Substitutions in a nanobody against a DUF5615 domain-containing protein

Target, a DUF5615 domain-containing protein from Sulfolobaceae: MIPIIFDLSLKGFYKWCKKRLEYLGFEPMVTPYRYDYQIMIYAELINGIVVTTDKDFLKFKRAVVLKNDKYEKMYVRMLKEIHRILEA

Starting nanobody, numbered sequentially along the chain: QVQLQESGGGLVQAGGSLRLSCAASGRTDSLGVMGWFRKAPGKEREFVAAIVLSSGNTYYADSVKGRFAFSRDNAKNTVYLQMNSLKPEDTAVYYCVAEPKDNLYPLRPEHVDYWGQGTQVTVSS

In silico complex, binder last:
Amino acid sequence: MIPIIFDLSLKGFYKWCKKRLEYLGFEPMVTPYRYDYQIMIYAELINGIVVTTDKDFLKFKRAVVLKNDKYEKMYVRMLKEIHRILEA
Amino acid sequence: QVQLQESGGGLVQAGGSLRLSCAASGRTDSLGVMGWFRKAPGKEREFVAAIVLSSGNTYYADSVKGRFAFSRDNAKNTVYLQMNSLKPEDTAVYYCVAEPKDNLYPLRPEHVDYWGQGTQVTVSS
């Protein structure tokens, strides 16, 4: 199962989509780390995908960078980006 | 058991360059991540750069991005930190660090398994 690693600021969105992602076969989690380099290295080590609103992650290939919006819209965008990352 | 030995530190003028080396010895095939931290007087240890050895992907602190470049010699168990456009705020003791493959922890200074003894870099204005 592929880990989906949510930024701490997205804990509410994580809770909202946790069961939805589990149904699709993903392993959602909230990052245990505060610093960007730790999150990026951790994601690489476990073959995870990062979900965040922090634009500094735009350069990280396994990151989904979202804008704050309604959770349903964020979820659709997140799934599209996850799909693109997994096809690459 | 792994030993890390840094070299290449010294005194340099602002705008200058240095190349740090870190030679790993011992059970080096057990390593998964290598990196550099630095410690300036009165400051906490600061992440500088890292490489994930299986992929070769590199990561940099924002303060050094574009100026420092991490590389490795696959045949010699040695990593390098090329430091360009040096500034007085880069003055610090630089430590080579490493984590085993078995650890899935990123380089957190309080949990890093292997530390070198450090090499002093001094950048004069």
């Amino acid at each position: 199962m592929i880990p989906i690693i949510f930024d701490l600021s997205l804990k509410g969105f994580y809770k909202w989509c946790k069961k939805r992602l589990e149904y699709l076969g993903f392993e959602p989690m909230v990052t245990p780390y505060r610093y960007d380099y730790q999150i990026m290295i951790y994601a690489e080590l476990i073959n995870g995908i990062v979900v965040t609103t922090d634009k500094d992650f735009l350069k990280f290939k396994r990151a989904v960078v979202l804008k704050n919006d309604k959770y349903e819209k964020m979820y659709v965008r997140m799934l599209k980006e996850i799909h693109r990352i997994l096809e690459a | 058991q792994v030993q890390l030995q840094e070299s290449g530190g010294g005194l340099v003028q602002a705008g200058g360059s240095l190349r740090l080396s870190c030679a790993a010895s011992g059970r080096t095939d057990s390593l998964g991540v290598m990196g550099w931290f630095r410690k300036a007087p009165g400051k906490e240890r600061e992440f500088v750069a890292a490489i994930v050895l299986s992929s070769g992907n590199t990561y940099y602190a924002d303060s050094v991005k574009g100026r420092f470049a991490f590389s490795r010699d696959n045949a010699k168990n040695t990593v390098y930190l090329q430091m360009n456009s040096l500034k007085p705020e880069d003055t610090a003791v630089y430590y080579c660090v490493a984590e085993p493959k078995d650890n899935l922890y990123p380089l957190r200074p309080e949990h890093v398994d292997y530390w070198g003894q450090g090499t002093q870099v001094t950048v004069s204005s």

All structures and outcomes here are computed predictions, unverified by experiment.

1. Binder Tyr105, a CDR3 residue grazing target Tyr33 and Leu45, changes to Thr. The variant is predicted to bind better and becomes the reference. Threonine makes the same glancing contacts, so the ring seems unnecessary, but the contacts do not explain the gain.

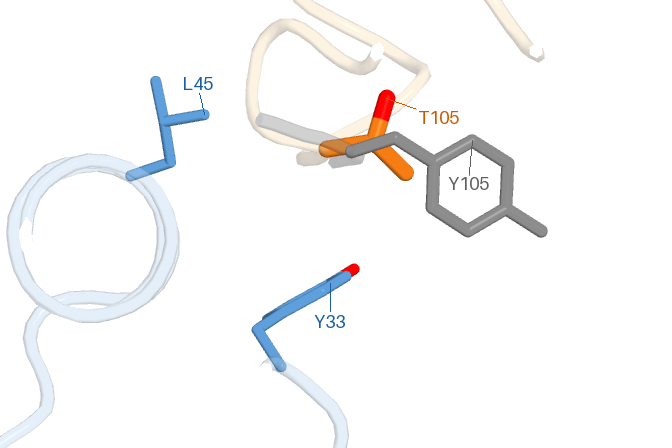
Tyr105 to Thr near target Tyr33 and Leu45, with the old side chain gray, the new one orange and target residues blue. Only one of the repeated predictions is pictured each time, with dashes for its possible hydrogen bonds; some don't hold up in repeat predictions, and the text doesn't count them.

2. Val33 to Ala shortens a CDR1 side chain that rests against target Leu45. Predicted binding is lower, and valine stays. Alanine has no lasting contact with the target, and losing that hydrophobic contact probably outweighs a new one between binder Arg108 and target Gln38.

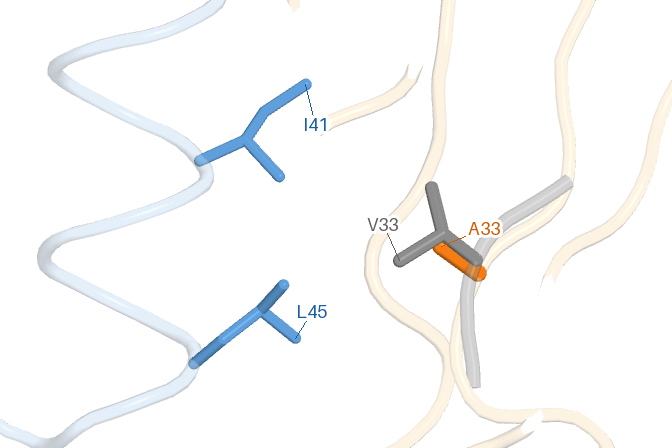
Val33 to Ala, with target Ile41 and Leu45.

3. Two CDR3 substitutions come together: Arg108 to Ile, against target Tyr33, and Val112 to Ile, off the interface. Modelled affinity improves, and both enter the reference. Ile108 lies against target Tyr33 and Gln38, while Ile112 stays clear and binder Leu107 loses its backbone hydrogen bond to target Tyr37. A compact hydrophobe may suit the Tyr33 ring, though the two effects cannot be separated.

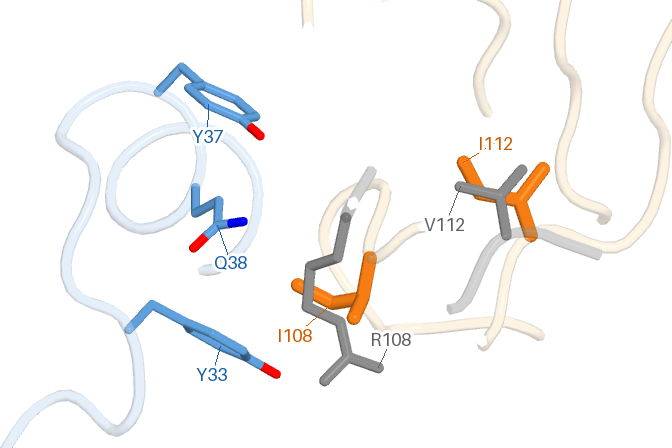
Arg108 to Ile and Val112 to Ile, with target Tyr33, Tyr37 and Gln38.

4. In CDR3, Leu104 to Ile is paired with Leu107 to Phe. Leu104 covers target Leu45 and Ile46, while Leu107 only brushes Tyr37 and Ile41. The variant is expected to lose affinity and is dropped. Phe107 makes a backbone hydrogen bond to target Tyr37, but Ile104 keeps only Ile46, perhaps because branching nearer the backbone shortens its reach.

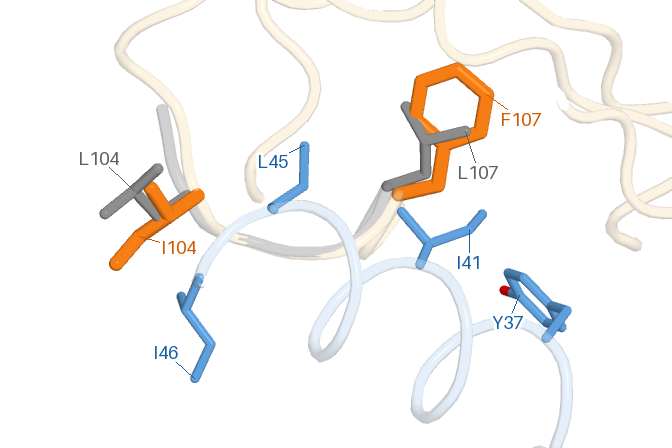
Leu104 to Ile and Leu107 to Phe, with target Tyr37, Ile41, Leu45 and Ile46.

5. Pro106 to Met replaces the CDR3 residue nestled among target Tyr33, Gln38, Ile41 and Tyr42. The prediction is a probable impairment, so proline remains. Methionine keeps those partners and adds Leu45, but binder Leu104 leaves target Leu45 and Ile46, and Ile108 leaves Gln38. Proline's rigid ring may be what positions its neighbours in the loop.

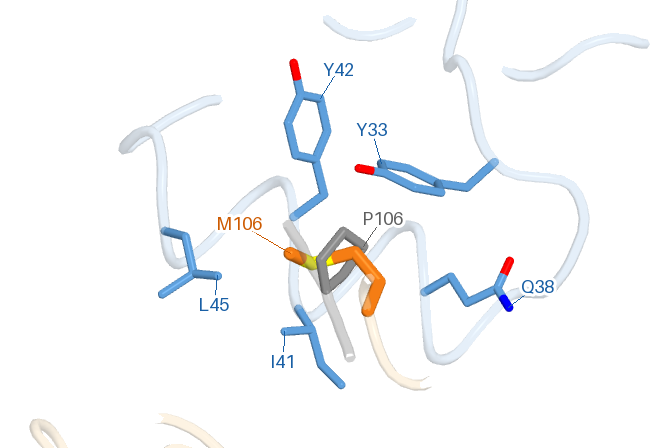
Pro106 to Met, with target Tyr33, Gln38, Ile41, Tyr42 and Leu45.

6. Val33 to Ala, at a position now only skimming target Leu45, is combined with Pro106 to Ala in that same pocket. Computed affinity falls sharply, and neither is kept. Ala33 makes no lasting contact, Ala106 misses target Tyr42, and binder Leu104 loses Ile46. The drop exceeds that for Ala33 alone on an earlier reference, suggesting that removing proline adds to the cost.

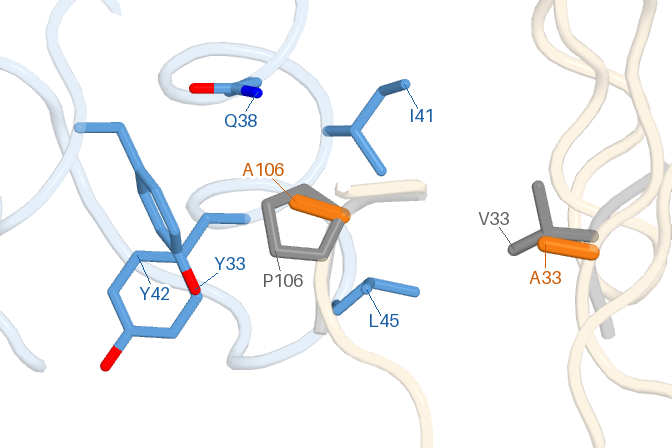
Pro106 to Ala and Val33 to Ala, with target Tyr33, Gln38, Ile41, Tyr42 and Leu45.

7. Ser55 to Gly removes a CDR2 hydroxyl hydrogen-bonded to target Glu44, while Pro106 to Ser alters the CDR3 pocket residue. This variant is predicted to bind much worse and is set aside. Gly55 hardly reaches Glu44. Ser106 hydrogen-bonds to the backbone of target Gln38 and Tyr42, but binder Leu104 and Ile108 each lose a partner. Both substitutions add flexibility, which the new bonds may not repay.

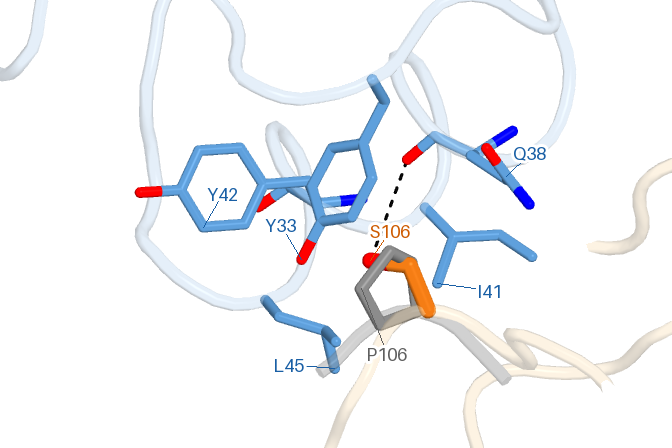
Pro106 to Ser, with target Tyr33, Gln38, Ile41, Tyr42 and Leu45.

8. In CDR2, Val52 to Tyr accompanies Tyr59 to Gln. Val52 leans on target Glu44, while Tyr59 spans Met40, Ile41 and Phe60 and hydrogen-bonds to Glu44. Predicted binding is far lower, and the reference stands. Tyr52 contacts Glu44 and Ile41, bonding to the latter's backbone, but Gln59 retains only Met40. Losing the broad aromatic contact is a plausible cause, though crowding at binder position 52 could contribute.

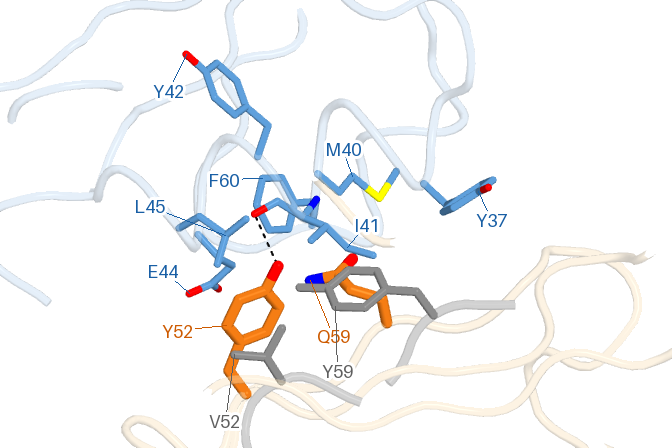
Tyr59 to Gln and Val52 to Tyr, with target Tyr37, Met40, Ile41, Tyr42, Glu44, Leu45 and Phe60.

9. Ala50 to Gly, at a CDR2 position just touching target Ile41, comes with Tyr59 to Leu, over the Met40 patch. Modelled affinity is compromised, and neither carries forward. Gly50 loses contact, and Leu59 holds target Met40 and Ile41 but gives up Phe60 and the Glu44 hydrogen bond. An aliphatic side chain seems to do only part of tyrosine's job.

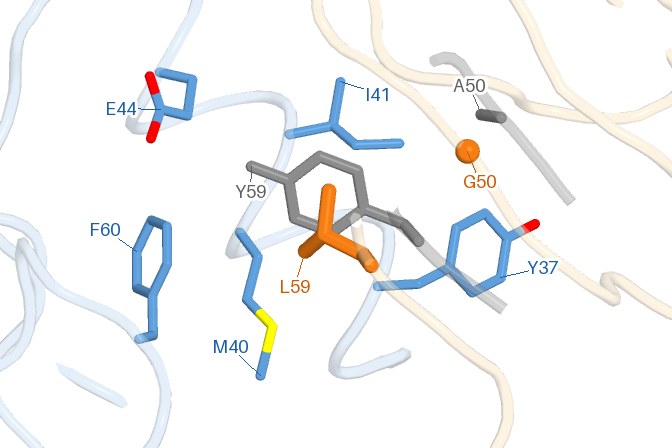
Tyr59 to Leu and Ala50 to Gly, with target Tyr37, Met40, Ile41, Glu44 and Phe60.

10. Val33 to Trp and Leu107 to Phe enlarge two light contacts, the first with target Leu45 and the second with Tyr37 and Ile41. The variant is expected to lose much affinity and is discarded. Trp33 still only grazes Leu45, while Phe107 settles against Tyr37, Gln38 and Ile41. Binder Leu104 loses both hydrophobic partners and Pro106 loses target Gln38, so the added bulk may displace CDR3.

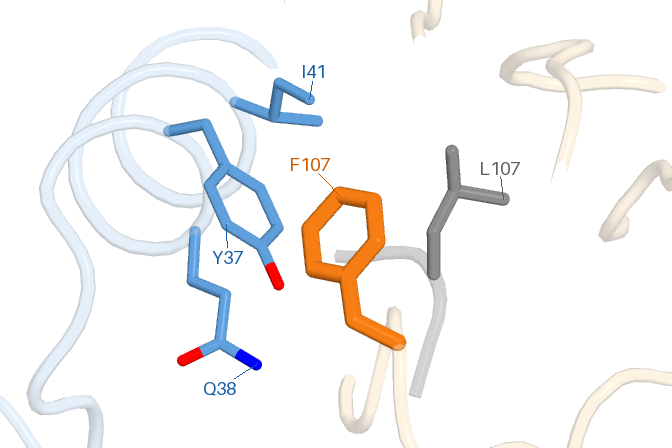
Leu107 to Phe, with target Tyr37, Gln38 and Ile41.

11. Leu104 to His, over target Leu45 and Ile46, joins Ile108 to Arg, beside Tyr33 and Gln38. The model points to impaired binding, and both are left behind. His104 keeps only Ile46, and the restored arginine only Tyr33. Each position trades a hydrophobe for a polar side chain and loses a partner, so either could be responsible.

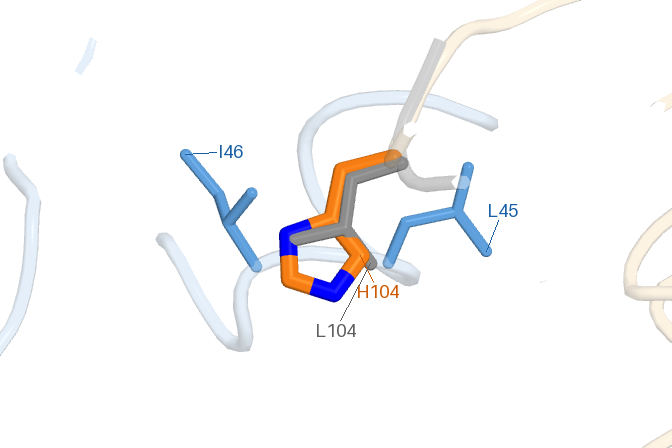
Leu104 to His, with target Leu45 and Ile46.

12. Ser55 to Thr, at the hydrogen bond to target Glu44, is paired with Ile108 to Asp, against Tyr33 and Gln38. Computed affinity falls steeply, leaving the reference unchanged. Thr55 preserves the bond and adds close contact with Glu44, whereas Asp108 leaves Tyr33 and scarcely meets Gln38. The carboxylate is the likelier culprit, being a poor partner for an aromatic face.

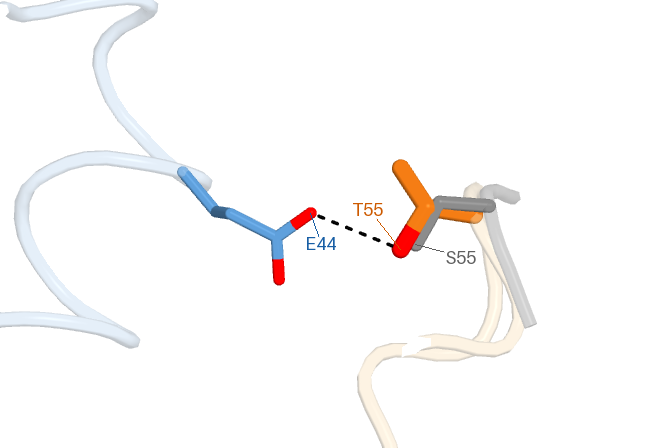
Ser55 to Thr, with target Glu44.

13. Thr105 to Lys, at the fringe of target Tyr33 and Leu45, accompanies Pro106 to Leu in the adjoining pocket. The variant is predicted to bind far worse and is not kept. Lys105 only brushes Tyr33. Leu106 contacts Ile41, Tyr42 and Leu45 and makes a backbone hydrogen bond to Gln38, but abandons Tyr33. Binder Leu104 and Ile108 again lose partners, consistent with a loop that relies on proline.

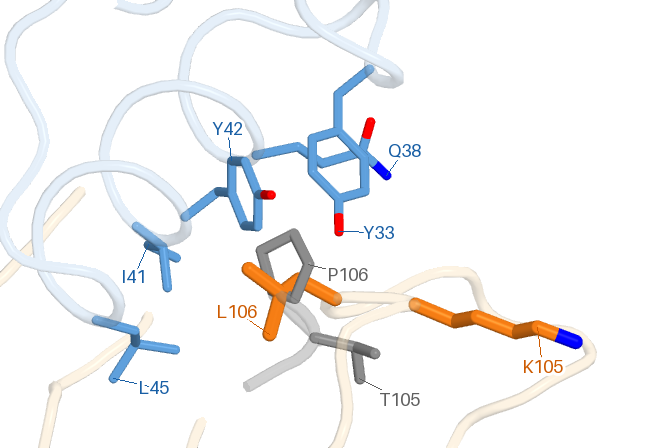
Pro106 to Leu and Thr105 to Lys, with target Tyr33, Gln38, Ile41, Tyr42 and Leu45.

14. Val52 to Pro and Ser55 to Val change two CDR2 residues that meet target Glu44, one by packing and one by a hydrogen bond. Predicted binding is much lower, so both are dropped. Neither new residue does more than graze Glu44, and binder Leu104 loses target Leu45 and Ile46. Proline may distort CDR2, although its effect is not isolated.

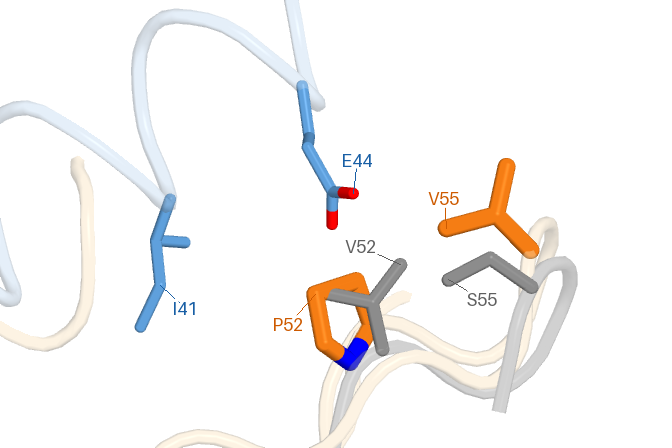
Val52 to Pro and Ser55 to Val, with target Ile41 and Glu44.

15. Tyr59 to Arg, over target Met40, Ile41, Glu44 and Phe60, comes with Asn103 to Gly, a CDR3 position skimming Leu45. Modelled affinity is severely compromised, and the reference holds. Arg59 forms a salt bridge with Glu44 and keeps Met40 and Phe60, but loses Ile41, while Gly103 has no lasting contact. An ion pair may be no substitute for the ring, and glycine could also loosen CDR3.

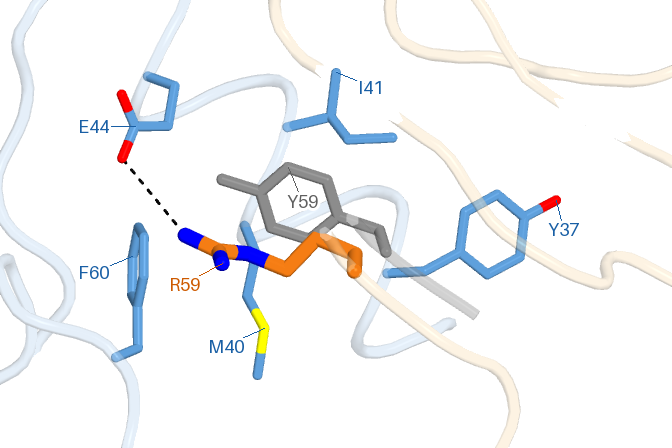
Tyr59 to Arg, with target Tyr37, Met40, Ile41, Glu44 and Phe60.

16. Ser55 to Ala removes just the hydroxyl that bonds to target Glu44. The variant is expected to match the reference in affinity, and serine stays. Ala55 hardly meets Glu44; binder Leu104 loses target Leu45 and Ile46, while Leu107 regains its backbone bond to Tyr37. The serine's bond therefore looks dispensable, perhaps because binder Asn57 and Tyr59 also bond to Glu44. Evidently, lost Leu104 contacts need not lower predicted affinity either.

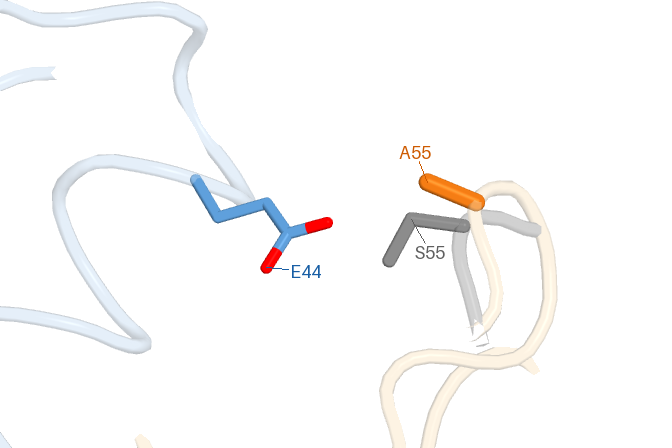
Ser55 to Ala, with target Glu44.

17. Thr105 to Met, lightly touching target Tyr33 and Leu45, is combined with Ile108 to Tyr, against Tyr33 and Gln38. The prediction is a large impairment, and neither is retained. Met105 only grazes Tyr33, Tyr108 keeps only Gln38, and binder Pro106 and Leu104 each lose a partner. The larger side chains may fit poorly around target Tyr33.

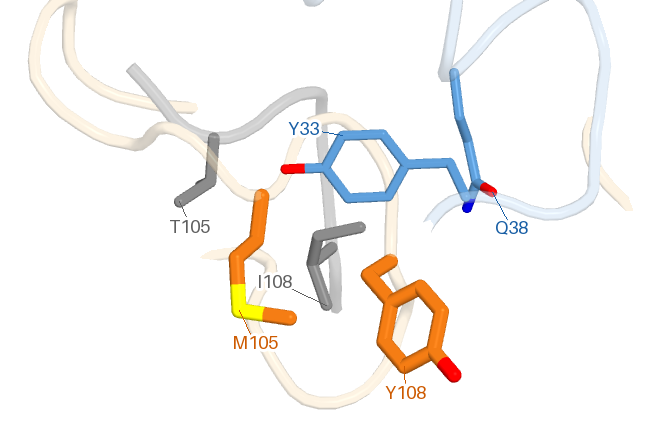
Ile108 to Tyr and Thr105 to Met, with target Tyr33 and Gln38.

18. Gly32 to Ser in CDR1 and Ser54 to Arg in CDR2 change two positions with no lasting target contact. Computed affinity rises, and this variant becomes the reference. Ser32 brushes target Leu45, Arg54 hydrogen-bonds to Asn47 and the Glu44 backbone, and binder Val52 gains Ile41. Arginine's long reach to new polar partners is the likelier explanation, though serine may contribute.

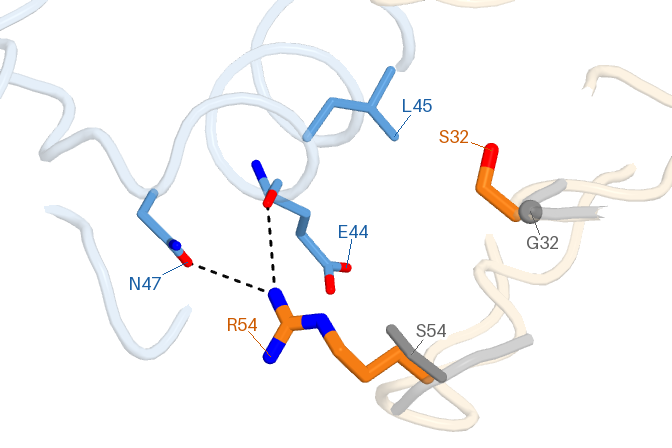
Ser54 to Arg and Gly32 to Ser, with target Glu44, Leu45 and Asn47.

This last variant is the best overall, with a confidently modelled interface and far better predicted binding than the start. It carries Gly32 to Ser, Ser54 to Arg, Tyr105 to Thr, Arg108 to Ile and Val112 to Ile.

Final sequence: QVQLQESGGGLVQAGGSLRLSCAASGRTDSLSVMGWFRKAPGKEREFVAAIVLRSGNTYYADSVKGRFAFSRDNAKNTVYLQMNSLKPEDTAVYYCVAEPKDNLTPLIPEHIDYWGQGTQVTVSS

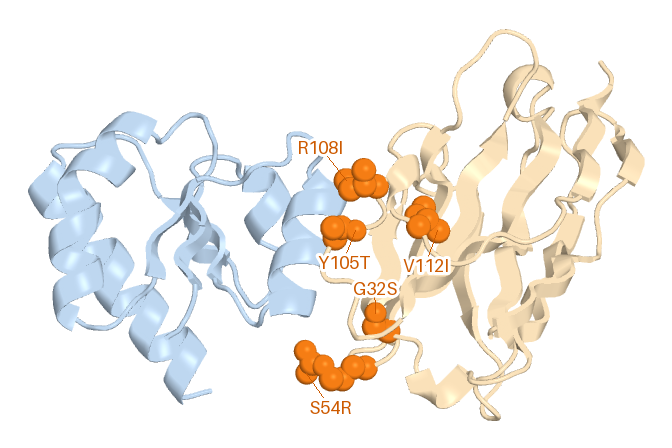
The final complex, with the target pale blue, the binder pale orange and side chains that differ from the start as orange spheres.

The predictions favor close hydrophobic cover of the target's helical face from Tyr37 to Ile46, with hydrogen bonds around Glu44. In CDR3, they favor a rigid Pro106 among target Tyr33, Gln38, Ile41 and Tyr42, Leu104 over Leu45 and Ile46, a compact hydrophobe such as Ile108 against Tyr33, and a small residue at 105. Binder Val33 is preferred to alanine, and framework Phe47, never varied, rests on target Tyr37.

In CDR2, they favor Tyr59, which both covers target Met40 and Ile41 and bonds to Glu44, supported by binder Val52 and Asn57. A long hydrogen-bond donor such as Arg54 appears to extend the interface to target Asn47, while binder position 55 tolerates serine or alanine.

The predictions argue against replacing binder Pro106 or shrinking Val33 and, less certainly because the substitutions came in pairs, against replacing Tyr59, adding bulk at 33, 105, 107 or 108, or putting charge at 108. An extra hydrogen bond or salt bridge seldom seems to compensate for disturbed packing.